The target, bacterial ribosome hibernation promoting factor: MKIKVTSRRIELSEDMKGRATMEIEKLGRFFDNIISASLVLTQDKHRFDGELTMNVSRSNLVAKASTEDMFATIEEVTDKMAAQLKKHKEKIKDRKQKGVASKKAKVELTTSVDDVEL

The starting binder, a 124-residue nanobody: QVQLVESGGGLVQAGDSLTLSCAASGRTDSIQAMGWFRQHPGKEREFVASITLILGRTYYADSVKGRFTISRDDVKNMVYLQMNSLKPEDTAVYYCAAREEPRVRLRISEYDYWGQGTQVTVSS

The site was a mostly helical face of the target. Leu27, Phe30, Phe31, Ala82 and Ala83 formed a hydrophobic patch beside the acidic Glu23, Glu75, Glu76 and Asp79, with Arg19, Lys26, Lys80 and Lys86 nearby. The starting nanobody met this face mainly through CDR2, with further contacts from CDR3. Numbering is sequential along each chain and follows no antibody scheme. All structures and binding effects described here were computed, and none was measured.

## Variant 1: Leu55 to Gly

Changing Leu55 to Gly in CDR2 was predicted to be very harmful. The leucine had rested against the target's Leu27, Phe30, Asp79 and Ala82, and without it the nanobody could not be placed reliably. Glycine leaves that largely hydrophobic surface uncovered and loosens the backbone, either of which could explain the loss.

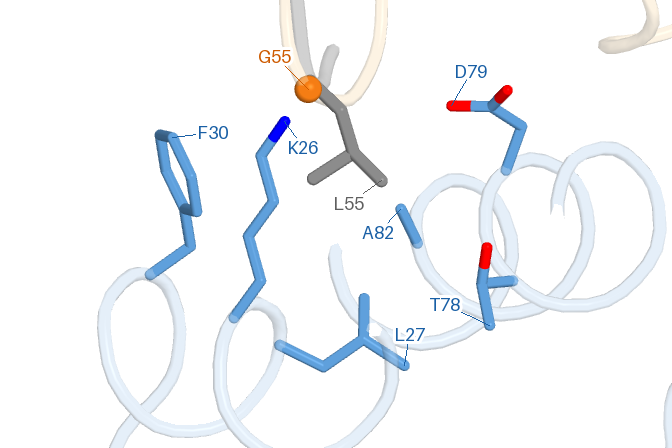
Leu55 to Gly laid onto the earlier pose, with the old side chain gray, the new residue orange and target residues, including Leu27, Phe30 and Ala82, blue. The close-ups each come from a single predicted structure, whose polar contacts are dashed; the text counts only contacts that most of the models share.

## Variant 2: Tyr59 to Trp

With Tyr59 to Trp in CDR2, predicted binding was essentially unchanged, and the edit was not kept. The tyrosine's hydrogen bond to the target's Glu75 gave way to a glancing contact, and the pose shifted. That bond therefore seemed to contribute little.

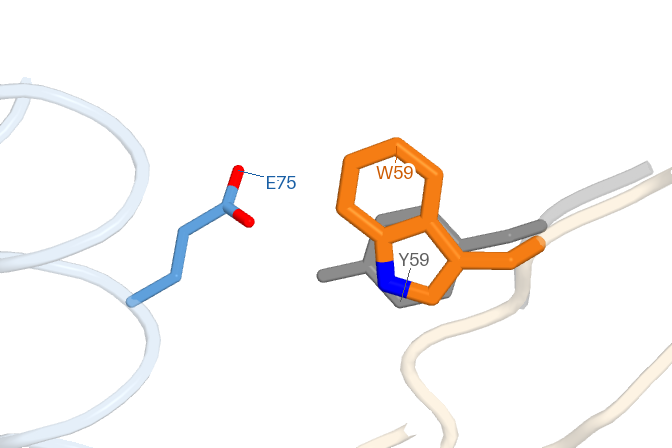
Tyr59 to Trp beside the target's Glu75.

## Variant 3: Thr52 to Lys and Arg57 to Met

Two CDR2 edits, Thr52 to Lys and Arg57 to Met, together reduced predicted binding sharply. Thr52 had hydrogen-bonded to the target's Asp79, while Arg57 had formed salt bridges with its Glu23 and Asp79. No dependable pose emerged. Replacing both polar partners of Asp79 was a plausible cause, though the blame could not be divided between the edits.

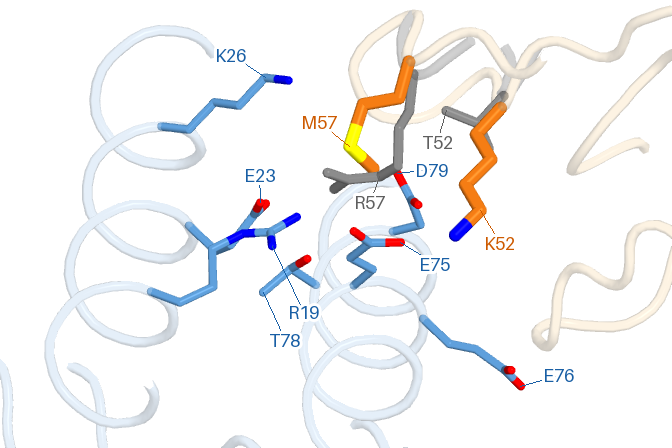
Thr52 to Lys and Arg57 to Met laid onto the earlier pose, near the target's Glu23, Glu75 and Asp79.

## Variant 4: Arg57 to His

Arg57 to His was predicted to be helpful, and this variant replaced the start as the best design so far. The arginine's salt bridges had come at the price of a positive charge close to the target's Arg19 and Lys26. Histidine hydrogen-bonded to the same two acids, Glu23 and Asp79, and lay against them and Glu75.

The pose shifted, a hydrogen bond to the target's Thr78 disappeared, and the binder's Ile54 lost contact with the target's Ala83. A compact, mostly neutral ring probably outweighed these losses by satisfying the acids without repelling their basic neighbors.

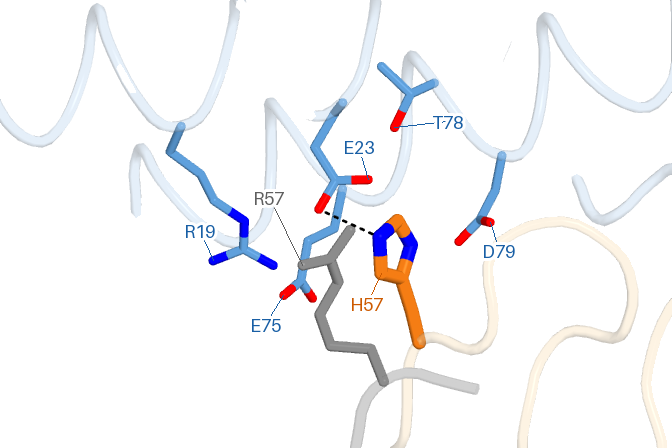
Arg57 to His among the target's Arg19, Glu23, Glu75, Thr78 and Asp79.

## Variant 5: His57 to Tyr

Predicted affinity was far lower after His57 to Tyr. Tyrosine still touched the target's Glu23, Glu75 and Asp79, but it hydrogen-bonded only to Glu23, and the nanobody took a different pose. The longer side chain apparently could not reproduce the geometry with which histidine bridged two acids.

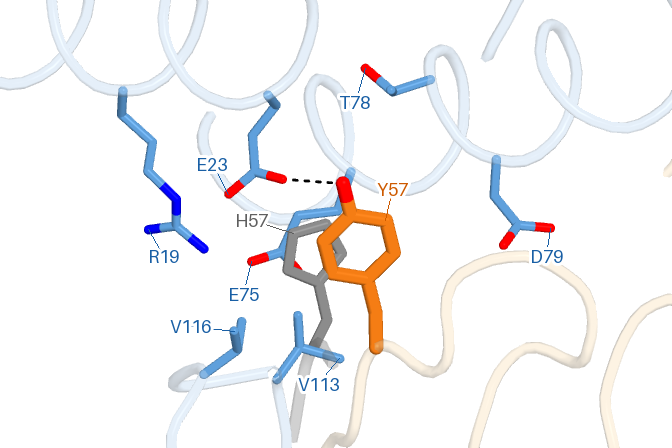
His57 to Tyr with target residues including Glu23, Glu75 and Asp79.

## Variant 6: Pro102 to Gln

In CDR3, Pro102 to Gln was predicted to be harmful. Proline had touched the target's Ala83 in the best design so far, whereas glutamine lay against Asp79 and Lys80 in a shifted pose. It gained no hydrogen bond there, and the loop may have missed the stiffness of proline's ring.

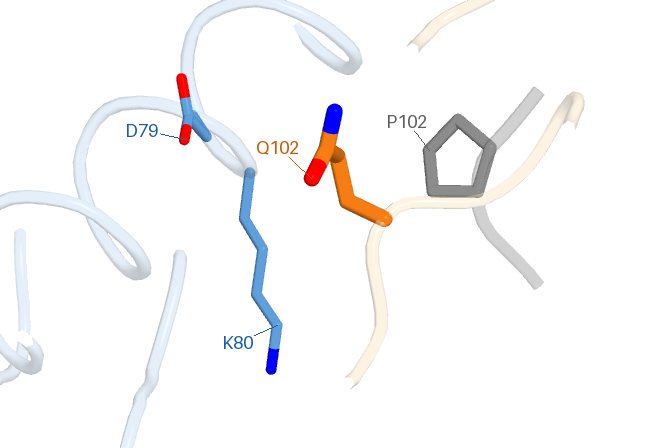
Pro102 to Gln by the target's Asp79 and Lys80, with the old binder laid onto the new pose.

## Variant 7: Ser109 to Trp

Ser109 to Trp, also in CDR3, was predicted to be harmless but brought no gain and was dropped. Neither residue made lasting contact with the target, although the pose shifted. The large aromatic ring presumably had no target surface to cover from this position.

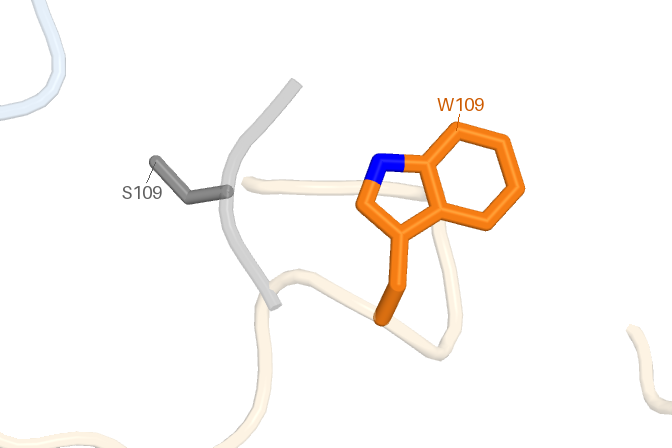
Ser109 to Trp, with no target residue close enough to be drawn.

## Variant 8: Ile54 to Trp

Predicted binding was reduced by Ile54 to Trp in CDR2. Isoleucine had sat against the target's Phe31 and Ala82. Tryptophan reached Phe30, Phe31 and Lys86, but left Ala82 as the pose moved. Its bulk may have kept the loop from seating closely on the hydrophobic patch.

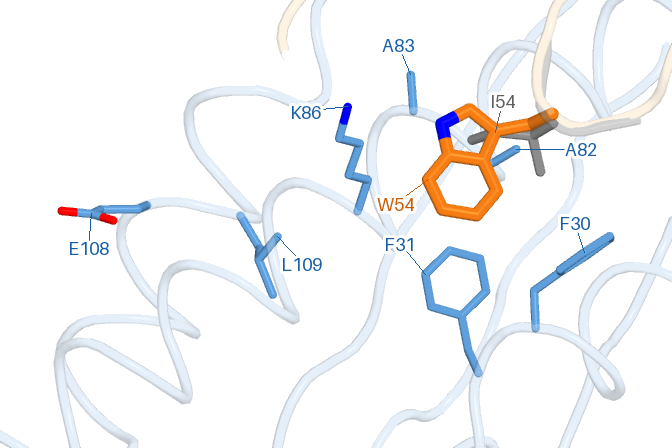
Ile54 to Trp near the target's Phe30, Phe31, Ala82 and Lys86.

## Variant 9: Pro102 to Lys

Pro102 to Lys gave a lower predicted affinity. The contact with the target's Ala83 was lost, the pose shifted, and lysine found no steady partner. Since neutral glutamine had also fared worse here, losing proline's compact, rigid shape was a likelier explanation than the added charge alone.

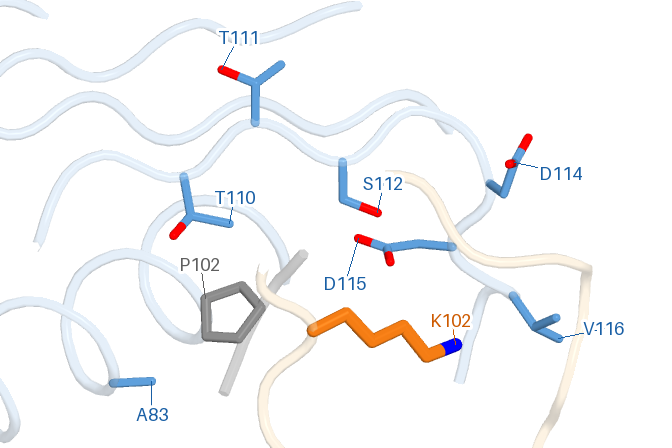
Pro102 to Lys with target residues including Ala83, Thr110 and Asp114.

## Variant 10: Thr52 to Asp

The single edit Thr52 to Asp was predicted to be severely harmful. Threonine had nestled against the target's Asp79 and hydrogen-bonded to it, while the variant had no reliable pose. Aspartate would replace a hydrogen-bond donor with a negative charge facing another negative charge, so repulsion was the likely cause.

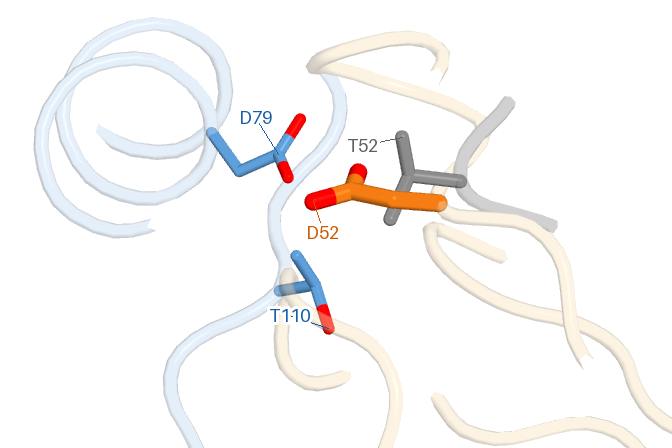
Thr52 to Asp laid onto the earlier pose, with the target's Asp79 and Thr110.

## Variant 11: His57 to Gln and Tyr111 to Met

When His57 to Gln was paired with Tyr111 to Met in CDR3, predicted binding was greatly reduced. The complex could no longer be modelled with confidence. His57 had bridged the target's Glu23 and Asp79, whereas Tyr111 had no stable target contact. Suspicion thus fell on the histidine edit, though this variant did not isolate it.

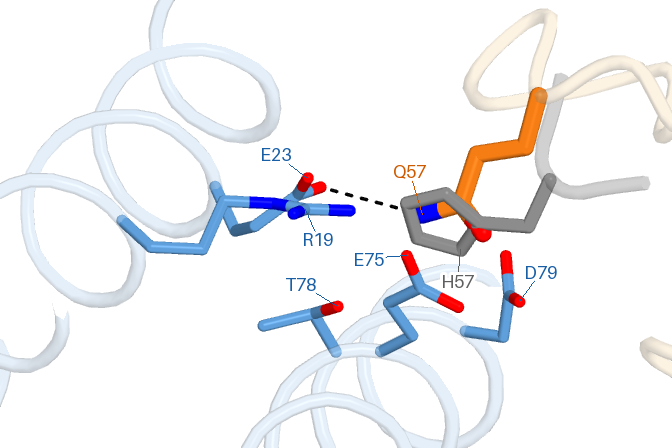
His57 to Gln near the target's Glu23, Glu75 and Asp79.

## Variant 12: Ile54 to Leu

Ile54 to Leu left predicted binding about the same, so isoleucine stayed. In a shifted pose, leucine kept the target's Ala82 and exchanged Phe31 for Phe30, Ala83 and Lys86. Taken with the tryptophan result, this suggested that a medium-sized aliphatic side chain mattered more than its exact partners.

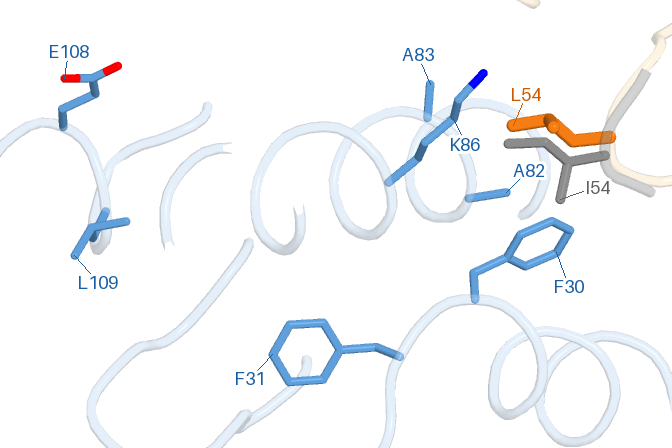
Ile54 to Leu beside the target's Phe30, Phe31, Ala82, Ala83 and Lys86.

## Variant 13: Gln32 to Lys and His57 to Ala

Combining Gln32 to Lys in CDR1 with His57 to Ala made predicted affinity much lower. Gln32 had touched the target's Ala83, His57 had bonded to its Glu23 and Asp79, and no trustworthy pose remained without them. Alanine cannot make those side-chain bonds, and lysine may have been repelled by the target's Lys86. Either edit could have contributed.

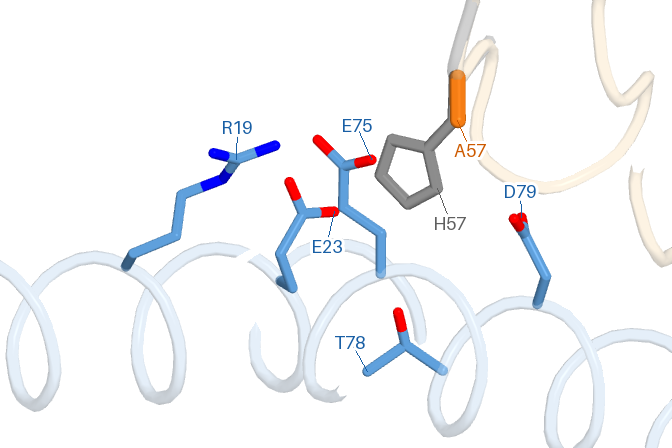
His57 to Ala laid onto the earlier pose, near the target's Glu23, Glu75 and Asp79.

## Variant 14: Ala33 to Ser

Predicted binding was improved by Ala33 to Ser in CDR1, which joined His57 in the best design so far. Neither alanine nor serine touched the target consistently, so direct contacts did not explain the gain. The pose shifted, and the added hydroxyl may have altered how the binding loops sat.

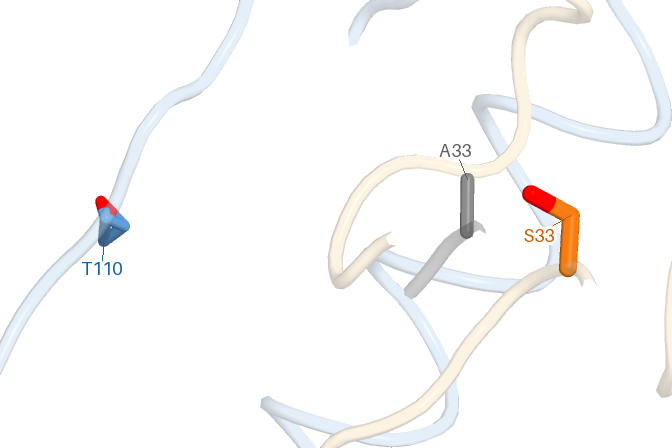
Ala33 to Ser with the target's Thr110.

## Variant 15: Asp29 to Asn and Leu55 to Tyr

Asp29 to Asn in CDR1, made together with Leu55 to Tyr, was predicted to be very harmful. Asp29 had formed a backbone hydrogen bond with the target's Lys86 while lying near the like-charged Glu90. Leu55 had fitted among the target's Lys26, Leu27, Phe30, Thr78 and Ala82.

The variant's placement was uncertain. Asparagine could in principle keep a backbone bond and ease the repulsion, so crowding by tyrosine seemed the likelier problem, but neither edit was tried alone.

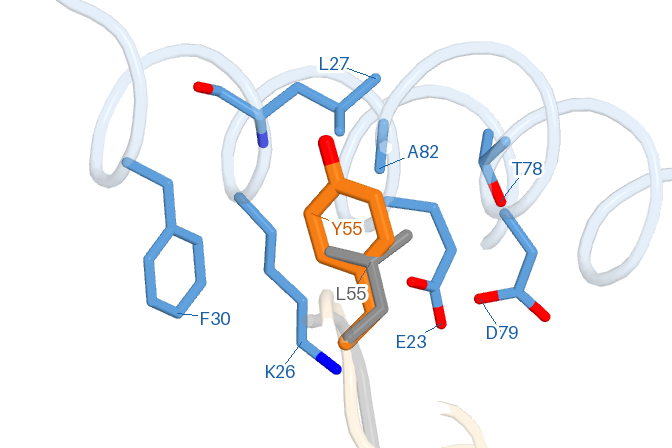
Leu55 to Tyr laid onto the earlier pose, among target residues including Lys26, Leu27, Phe30 and Ala82.

## Variant 16: Gln32 to Asn and Val104 to Ala

With Gln32 to Asn in CDR1 and Val104 to Ala in CDR3, predicted affinity was higher, and both edits were carried forward. Glutamine had leaned on the target's Ala83, while the shorter asparagine hydrogen-bonded to Lys86. The binder also gained a backbone hydrogen bond from Ile31 to that lysine, and its Tyr59 regained a bond to the target's Glu75.

Position 104 had no persistent target contact before or after. The new bonds offered a plausible explanation, but an indirect benefit from the alanine could not be excluded.

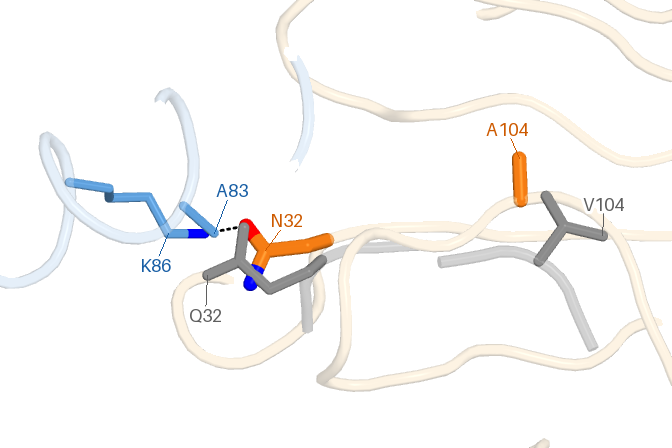
Gln32 to Asn and Val104 to Ala, with the target's Ala83 and Lys86.

## Variant 17: Tyr111 to Val

Tyr111 to Val made little difference to predicted binding and was not adopted. Neither side chain held on to the target. Elsewhere, the binder's Leu55 gained contact with the target's Asp79, and its Arg103 stopped resting against the target's Glu76. This tolerance supported the inference that losing His57 had been the main problem in variant 11.

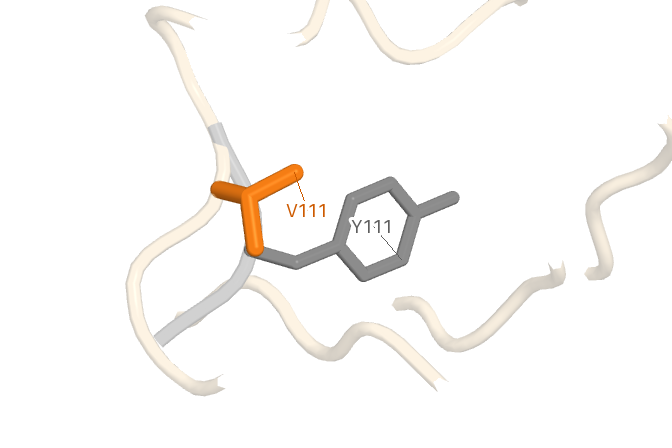
Tyr111 to Val, with no target residue near enough to be shown.

## The best design and what the target wants

Variant 16 was the best overall, carrying Gln32 to Asn, Ala33 to Ser, Arg57 to His and Val104 to Ala. Its predicted binding was greatly improved over the start, and its interface was modelled with confidence.

Its sequence: QVQLVESGGGLVQAGDSLTLSCAASGRTDSINSMGWFRQHPGKEREFVASITLILGHTYYADSVKGRFTISRDDVKNMVYLQMNSLKPEDTAVYYCAAREEPRARLRISEYDYWGQGTQVTVSS

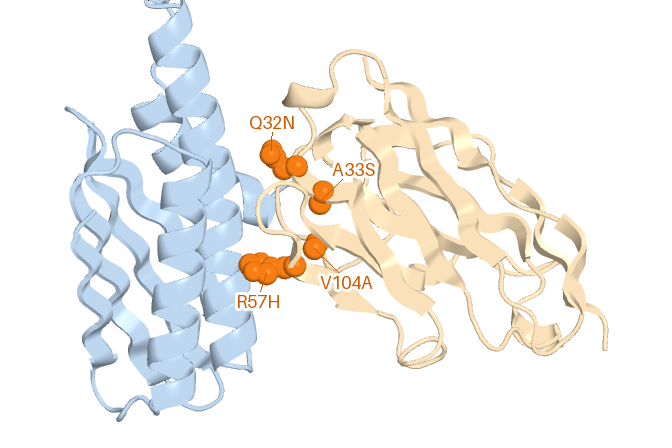
The whole final complex, with the target pale blue, the binder pale orange and the side chains that differ from the start as orange spheres.

The predictions favored a CDR2 that served both the hydrophobic patch and the acids beside it. Medium-sized aliphatic side chains suited the patch: Ile or Leu at binder position 54, and Leu at 55. The acids favored compact hydrogen-bond donors, with Thr52 meeting the target's Asp79 and His57 bridging its Glu23 and Asp79. Histidine did better than arginine, probably because basic target residues border those acids. The bond from Tyr59 to the target's Glu75 appeared less important.

Around that core, the predictions favored Pro102 in CDR3, next to Arg103 and its salt bridge with the target's Glu76. They also favored Ser33, for no reason evident in the contacts, and Asn32 bonding to the target's Lys86, although the latter was only tried with Ala104. Edits at binder positions 109 and 111 offered nothing on their own.

The changes to avoid, as predicted, were a negative charge at 52, a ring as large as tryptophan at 54, removal of the side chain at 55, tyrosine at 57 and long, flexible residues at 102. Tyrosine at 55 and Met, Gln or Ala at 57 were also suspect, though each was seen only alongside another edit.